Engineer: The target is an EF-hand domain-containing protein from Mortierellaceae.

Target sequence: MPLVTPPTLVDEDGALTQECEDALVAIFKKYDSDKDGALSNKELDAFAKDTNGDVFDEDTRTEIKEFLDLDDKGQLTLKGFLQMYNLQTSSEPQETWKDLQKHGYDTKLKLVASRREDNEEKIKPTQNSIATPLKN

Starting nanobody, numbered sequentially along the chain: EVQLVESGGGLVQTGGSLRLSCTASGSNTRFLFGGWYRQVPGTQYELVAGITFNGITKYEDSVKGRFTISRDNAKNTLYLQMNSLKPEDTGMYYCAGKSSIFGSRSWGQGTQVTVSS

Here is the predicted structure of the unmutated complex.
Amino acid sequence: MPLVTPPTLVDEDGALTQECEDALVAIFKKYDSDKDGALSNKELDAFAKDTNGDVFDEDTRTEIKEFLDLDDKGQLTLKGFLQMYNLQTSSEPQETWKDLQKHGYDTKLKLVASRREDNEEKIKPTQNSIATPLKN
Amino acid sequence: EVQLVESGGGLVQTGGSLRLSCTASGSNTRFLFGGWYRQVPGTQYELVAGITFNGITKYEDSVKGRFTISRDNAKNTLYLQMNSLKPEDTGMYYCAGKSSIFGSRSWGQGTQVTVSS
Repeated sequence: MPLVTPPTLVDEDGALTQECEDALVAIFKKYDSDKDGALSNKELDAFAKDTNGDVFDEDTRTEIKEFLDLDDKGQLTLKGFLQMYNLQTSSEPQETWKDLQKHGYDTKLKLVASRREDNEEKIKPTQNSIATPLKN
Repeated sequence: EVQLVESGGGLVQTGGSLRLSCTASGSNTRFLFGGWYRQVPGTQYELVAGITFNGITKYEDSVKGRFTISRDNAKNTLYLQMNSLKPEDTGMYYCAGKSSIFGSRSWGQGTQVTVSS
């Protein structure tokens, strides 16, 4: 078997690796329902609730406002979102792994589509399950 | 759990200098956002200087050009170099930081800075 090395999340220059960035961009876009490039406060709260179970506290909102890229309305841009994750990933990459896993990414940075629903298929009972094995 | 320990405070004459240090120990010692805060008696805490893990800094206007925040990530330490100190810089100085986007901010116990006339 080839060696299995988990992908790194930042490179030697401290930038997010392309695979990590692509995953984070996909997550951002899930919450940017209407606008290119920024999350409203409600959308940012939804992201925080899905990822952590609660919205951001006031200290974190202040840090976002002070350090990260915002649009003219004070909303967090994609650039700001990636800045935030670059900082976390450079300081504590395991926290970013935790967040990615909450959004369905496996340890190879692949989004795990639950094709297992296909396997469990017949869970809509009779309604279309094997109530009558026709073939046999 | 992270513990923050400040040091370097003391009594200094107007125009003098002090260097504050804040060393993190325990787990999660690397801060994505870190900073120095001060409280003058009877006031709210105010951010004096902040620094990101990658070295981006922000300063309160009244200390720009006199104070410099820095960090040594290998030692898990934040520094505040305070030059040209004035009596209005007197206060309790606290180190604070957080290690994850969703984590709580950790605070040190503070170190007193007193600037005499």

Analyst: Every structure and binding change here comes from a computational model, and none is measured.

Engineer: The first mutant puts isoleucine in place of Asn54 in the binder's CDR2 and tyrosine in place of Lys98 in CDR3. Asn54 rests on target Leu87, and Lys98 hydrogen-bonds to target Thr60. How does it fare?

Analyst: It ranks lower than the start. Ile54 still meets Leu87, while Tyr98 leans on Thr60 and hydrogen-bonds to target Glu63, as does binder Tyr37. Losing a positive charge beside an acidic helix may hurt, but neither swap is tested alone.

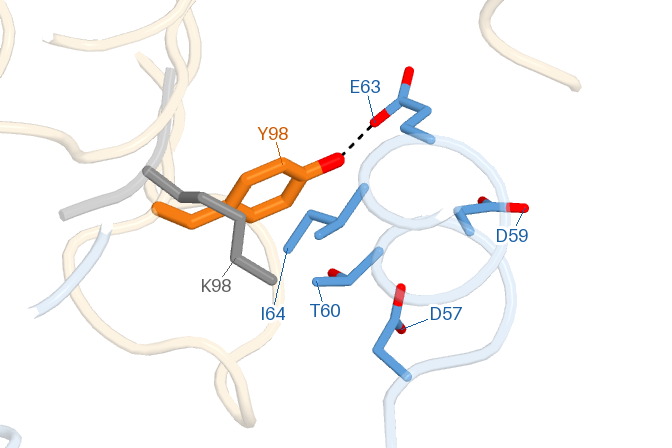
Tyrosine in place of Lys98 near target Thr60 and Glu63, with the old side chain gray, the new one orange and target residues blue. Each close-up shows one of several predicted models, with close polar atoms joined by dashes; the description keeps to bonds found in a majority of the models.

Engineer: What about isoleucine in place of Phe53 and phenylalanine in place of Arg105? Binder Phe53 lies against target Ser90 and Ser91, and Arg105 forms salt bridges with target Asp59 and Glu63.

Analyst: That underperforms the start in silico. Ile53 shifts to target Leu87. Phe105 touches both acidic residues but cannot pair with their charges, a plausible cost, though the swap at 53 may contribute.

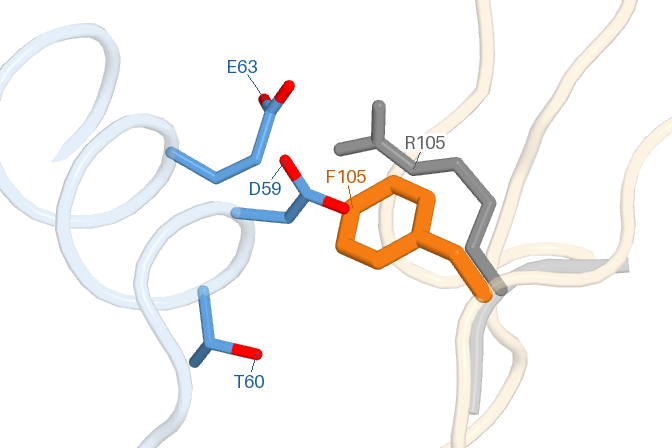
Phenylalanine in place of Arg105, with target Asp59, Thr60 and Glu63.

Engineer: In the binder's CDR1, take histidine in place of Leu32 and leucine in place of Phe33. Leu32 contacts target Leu87 and Gln88, and Phe33 contacts target Glu63, Phe67 and Leu87.

Analyst: The pair comes out far behind in the prediction. The model cannot place this binder reliably, so there are no new contacts to read. Making one hydrophobic residue more polar and shrinking its neighbor may undermine the whole patch.

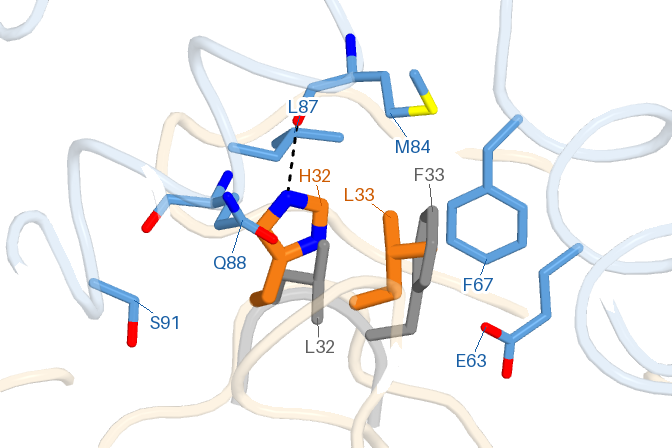
Histidine in place of Leu32 and leucine in place of Phe33, with target Phe67, Leu87 and Gln88.

Engineer: And threonine in place of Ser99? That CDR3 serine only grazes target Gln88, Ser91, Glu92 and Glu95.

Analyst: It ranks about level with the start, which stays the best design so far. Thr99 hydrogen-bonds to Glu92 and, through its backbone, to Ser91, and binder Asn28 also reaches Glu92. These bonds may do little more than replace bonds to water.

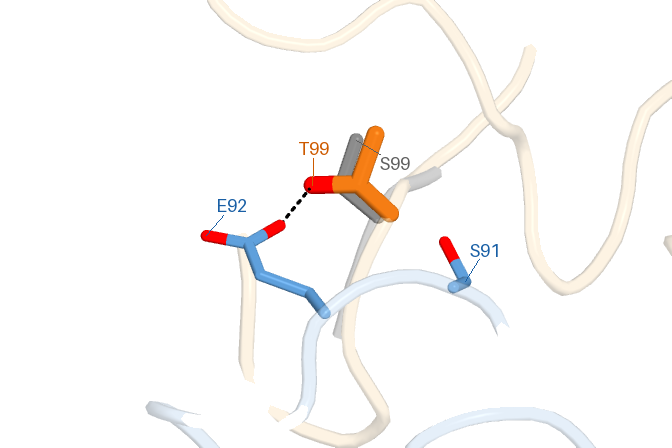
Threonine in place of Ser99, with target Ser91 and Glu92.

Engineer: Suppose the only swap is phenylalanine in place of Leu32, which sits on target Leu87 and Gln88.

Analyst: It is expected to be a weaker binder. Phe32 keeps both contacts and adds target Met84, but binder Phe33 comes off Leu87 and Arg30 no longer nestles against target Ser91. The ring may be too bulky for this spot.

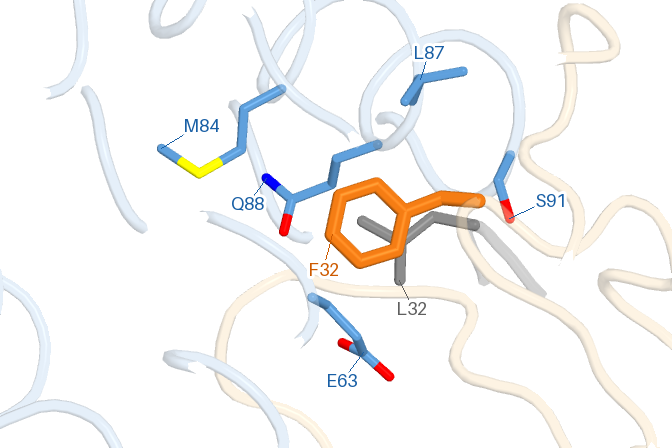
Phenylalanine in place of Leu32, with target Met84, Leu87 and Gln88.

Engineer: How about glutamine in place of Thr52 with threonine in place of Lys98? Binder Thr52 touches target Phe67 and Leu87, and Lys98 has its bond to target Thr60.

Analyst: This mutant ranks lower than the start. Gln52 keeps both contacts and hydrogen-bonds to the Phe67 backbone, while Thr98 bonds to target Glu63 instead of Thr60. Both mutants lacking Lys98 fall behind, which suggests its charge or reach matters, though each carries another swap.

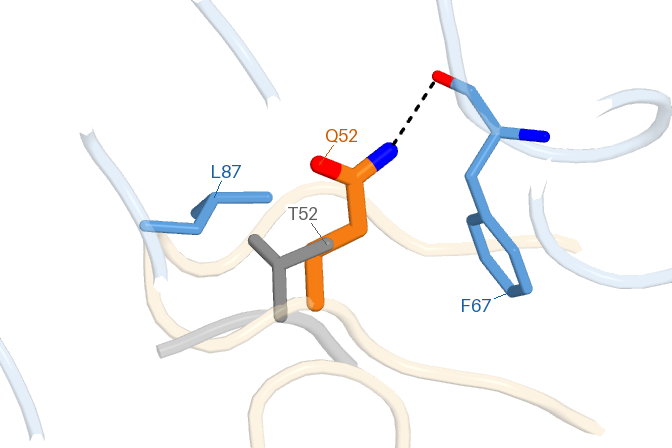
Glutamine in place of Thr52, with target Phe67 and Leu87.

Engineer: Now consider leucine in place of Phe53 with threonine in place of Ser99. The ring lies on target Ser90 and Ser91, and the serine skims the stretch from target Gln88 to Glu95.

Analyst: This outperforms the start in silico and becomes the best design so far, so both swaps carry forward. Leu53 keeps the serine contacts, Thr99 bonds to target Ser91 and Glu92, and binder Asn28 and Arg30 gain hydrogen bonds to Ser91. Since Thr99 alone makes little difference, the gain probably needs Leu53, by itself or in combination. A smaller side chain may let CDR1 settle against this helix end.

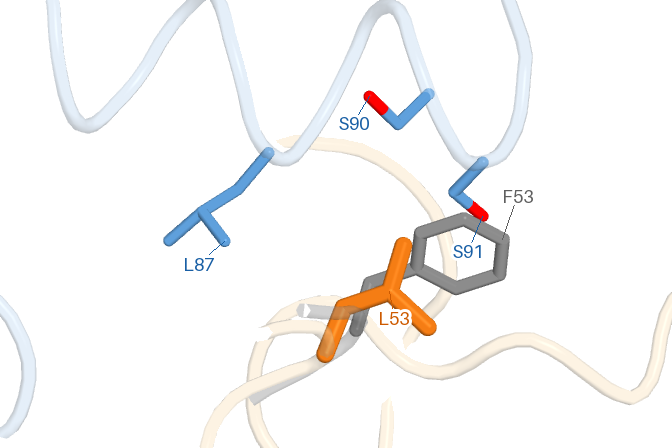
Leucine in place of Phe53, with target Leu87, Ser90 and Ser91.

Engineer: On that design, what do serine in place of Gly50 and glutamine in place of Ser100 do? Binder Gly50 hardly reaches target Phe67, and Ser100 sits against target Gln88 and Glu95.

Analyst: Together they rank far lower. Ser50 presses on Phe67, Gln100 keeps only Glu95, and binder Thr99 loses its backbone bond to target Ser91. Both swaps add bulk, so crowding is plausible at either site.

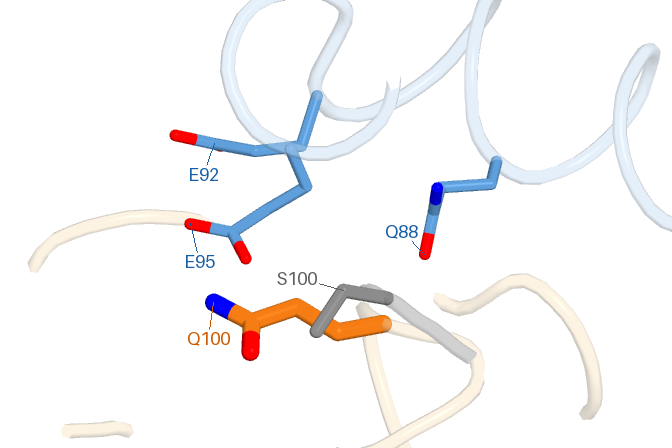
Glutamine in place of Ser100, with target Gln88, Glu92 and Glu95.

Engineer: What of leucine in place of Thr52, the binder residue against target Phe67 and Leu87?

Analyst: The prediction is essentially unchanged, and the threonine stays. Leu52 touches the same pair, while binder Phe33 loses contact with Leu87. A larger hydrophobic side chain may simply take over surface that was already covered.

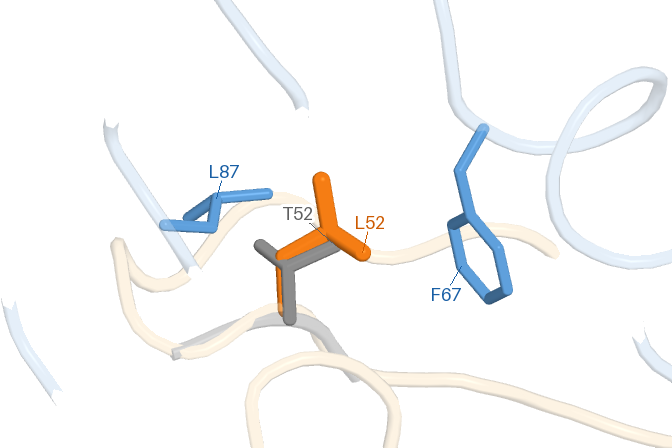
Leucine in place of Thr52, with target Phe67 and Leu87.

Engineer: Take tyrosine in place of Phe33. In the best design so far, that ring touches target Glu63, Phe67, Leu68 and Leu87.

Analyst: It comes out about even and is not adopted. Tyr33 keeps all of those but Leu68, and binder Ser100 slips off target Gln88. The ring seems to do the same job with or without a hydroxyl.

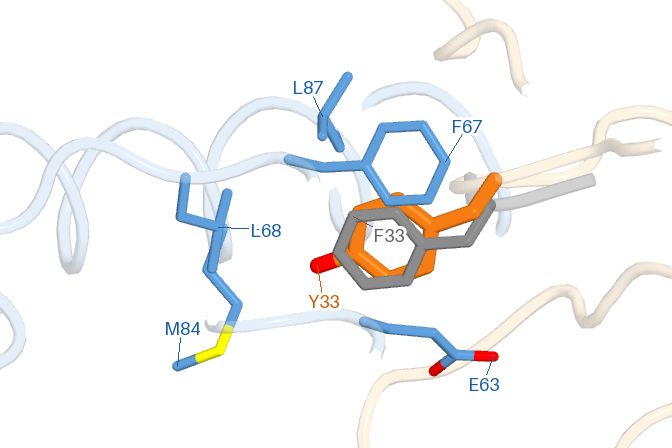
Tyrosine in place of Phe33, with target Glu63, Phe67, Leu68 and Leu87.

Engineer: And glutamine in place of Phe33, facing those same target residues?

Analyst: That is expected to be a much weaker binder, and the model finds no dependable arrangement for the complex. A flexible polar amide is probably a poor substitute for a ring against target Phe67 and Leu87. This single swap shows how much the prediction depends on position 33.

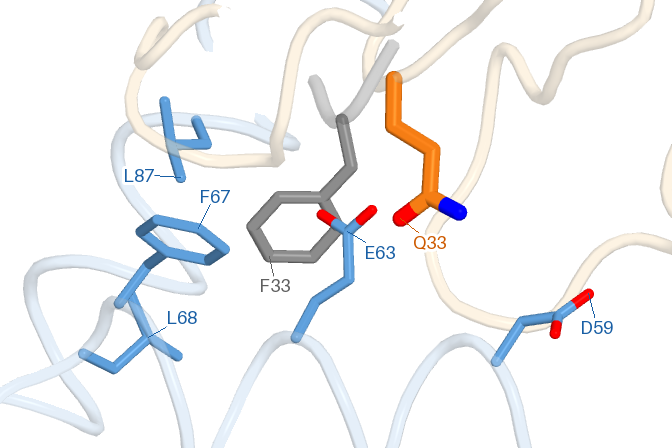
Glutamine in place of Phe33, with target Glu63, Phe67, Leu68 and Leu87.

Engineer: What happens with isoleucine in place of Leu32, the binder's contact with target Leu87 and Gln88?

Analyst: It comes out ahead in the prediction, and Ile32 joins Leu53 and Thr99 in the best design so far. It touches only Leu87, so added contact does not explain the gain. Branching closer to the backbone may fit the space better or steady CDR1.

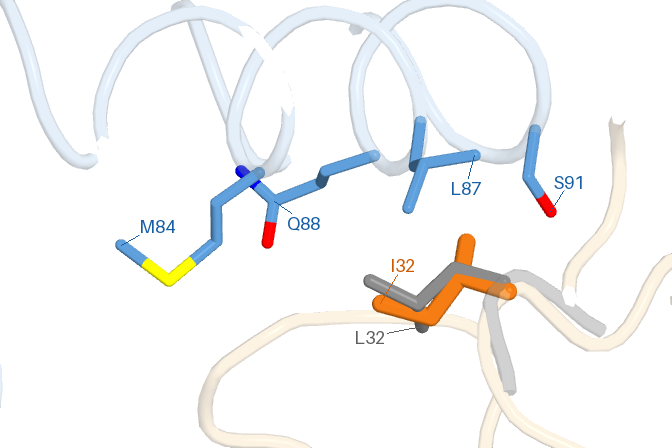
Isoleucine in place of Leu32, with target Leu87 and Gln88.

Engineer: In CDR2, consider valine in place of Ile56 and arginine in place of Lys58. Binder Ile56 just brushes target Phe67, and Lys58 lies along target Glu66 and Phe67.

Analyst: The ranking hardly moves, so neither is kept. Val56 remains marginal, and Arg58 holds the lysine's contacts while adding a hydrogen bond to the Glu66 backbone. Both swaps preserve the original chemistry, which may be why little changes.

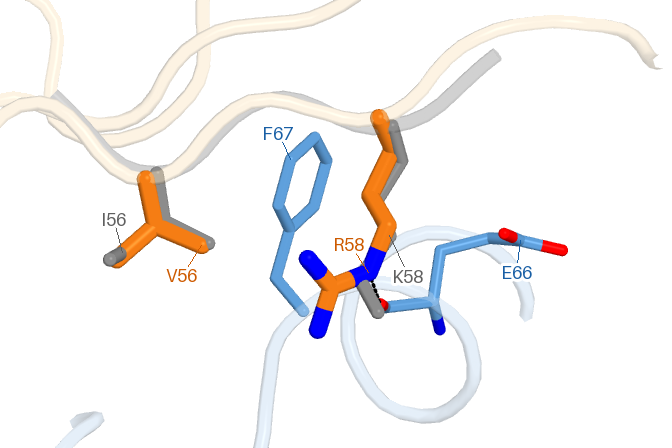
Valine in place of Ile56 and arginine in place of Lys58, with target Glu66 and Phe67.

Engineer: How does tyrosine in place of Ile32 do? The isoleucine rests on target Leu87.

Analyst: It underperforms by a wide margin in silico. Tyr32 reaches Leu87 and target Gln88, but binder Asn28 loses a hydrogen bond to target Ser91, and Phe33 leaves Leu87. As with phenylalanine here, a large ring appears to displace its CDR1 neighbors.

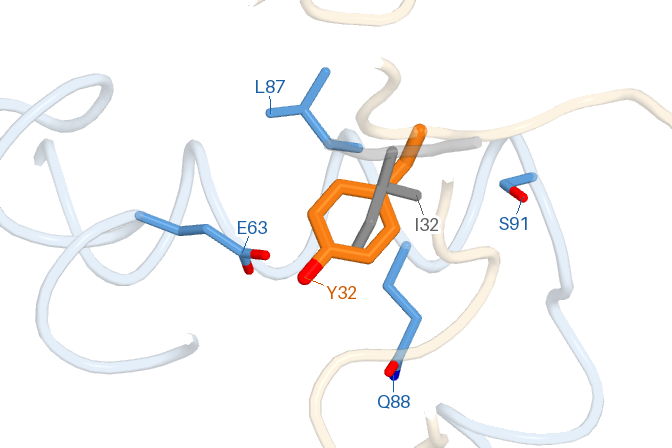
Tyrosine in place of Ile32, with target Leu87, Gln88 and Ser91.

Engineer: What about aspartate in place of Asn54, another binder residue touching target Leu87?

Analyst: It ranks about the same, and Asn54 stays. Asp54 has a similar shape and keeps the contact, perhaps leaving its charge in water. Binder Phe33 again loses Leu87, so that loss alone need not be costly.

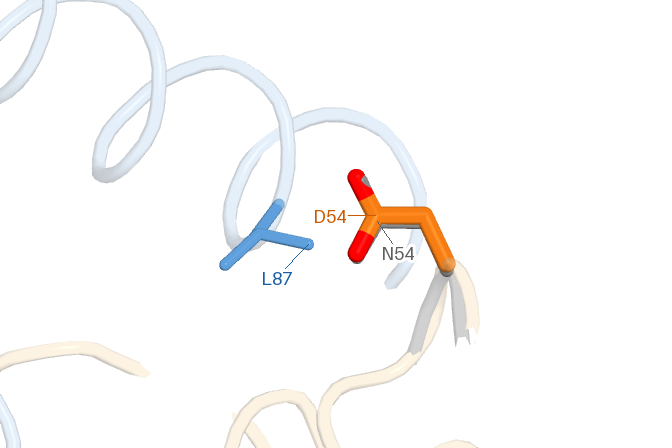
Aspartate in place of Asn54, with target Leu87.

Engineer: Take leucine in place of Phe33 with threonine in place of Asn54. The ring spans target Glu63, Phe67 and Leu87, and the asparagine meets Leu87.

Analyst: This mutant falls far behind in the prediction. Thr54 holds on to Leu87, but Leu33 reaches only Glu63 and Phe67. Binder Leu53 also loses its contact with target Ser91, and Thr99 its backbone bond there. The missing ring is the likelier cause, since every nonaromatic residue tried at 33 accompanies a large drop, although Leu33 is never tested alone.

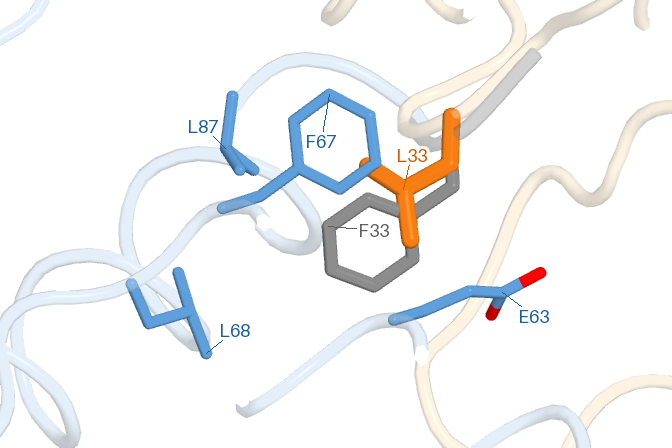
Leucine in place of Phe33, with target Glu63, Phe67, Leu68 and Leu87.

Engineer: Suppose aspartate in place of Asn54 is combined with arginine in place of Lys58. The original binder residues touch target Leu87 and the Glu66 and Phe67 pair, respectively.

Analyst: It is expected to bind about as well as the best design so far, which stands. Asp54 stays on Leu87, and Arg58 again adds its bond to the Glu66 backbone. Both positions seem to tolerate close relatives.

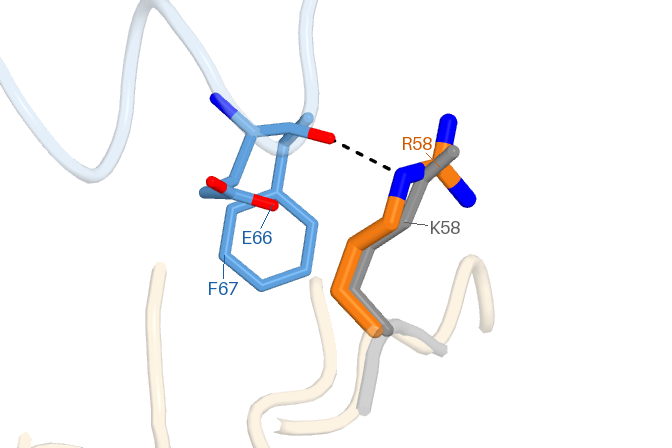
Arginine in place of Lys58, with target Glu66 and Phe67.

Engineer: And asparagine in place of Arg30 with arginine in place of Lys58? Binder Arg30 hydrogen-bonds to the backbone of target Ser90 and, through its own backbone, to Ser91. Lys58 lies on target Glu66 and Phe67.

Analyst: They come out level, and neither is adopted. Asn30 gives up the Ser90 bond but sits against Ser91 and keeps the backbone bond, which needs no particular side chain. Arg58 forms both a hydrogen bond and a salt bridge with Glu66. Gains and losses may cancel, or each may be minor.

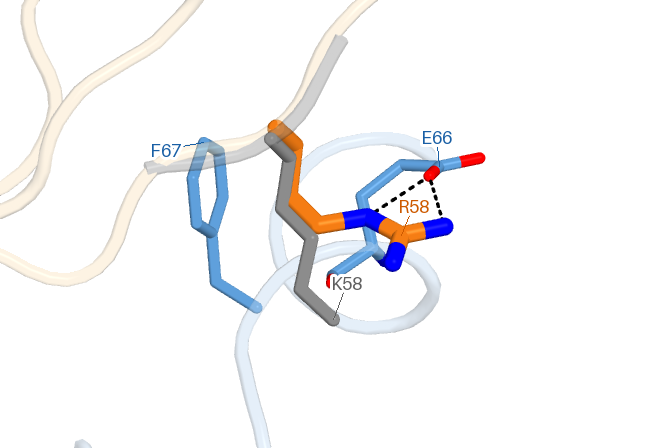
Arginine in place of Lys58, with target Glu66 and Phe67.

Engineer: Which design is best overall?

Analyst: The one with isoleucine in place of Leu32, leucine in place of Phe53 and threonine in place of Ser99. It ranks far higher than the start, and its interface is predicted with confidence.

Final sequence: EVQLVESGGGLVQTGGSLRLSCTASGSNTRFIFGGWYRQVPGTQYELVAGITLNGITKYEDSVKGRFTISRDNAKNTLYLQMNSLKPEDTGMYYCAGKTSIFGSRSWGQGTQVTVSS

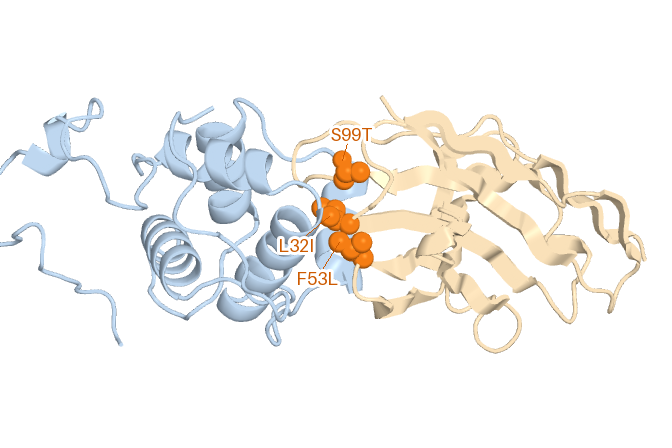
The whole final complex, with the target pale blue, the binder pale orange and side chains that differ from the start as orange spheres.

Engineer: So what does this target want from a binder?

Analyst: The predictions favor hydrophobic cover for target Phe67 and Leu87, with an aromatic ring at binder position 33 and a compact aliphatic residue at 32, isoleucine doing best. Around target Ser90, Ser91 and Glu92, they favor Leu53 together with Thr99, supported by hydrogen bonds from CDR1. Binder Lys98 and Arg105 seem worth keeping positive beside target Asp59 and Glu63, though that evidence comes from paired swaps.

In CDR3, Ile101 lies against target Phe56, Met84, Tyr85 and Gln88, and Phe102 sits among target Phe47, Ala48, Thr51, Asn52, Phe56 and Asp99. Both look like hydrophobic anchors, but no mutant tests them. Binder positions 30, 52, 54, 56 and 58 accept some swaps without benefit. The predictions argue against a large ring at 32, losing the ring at 33, enlarging 50 and 100 together, and assuming that an extra hydrogen bond makes a better design.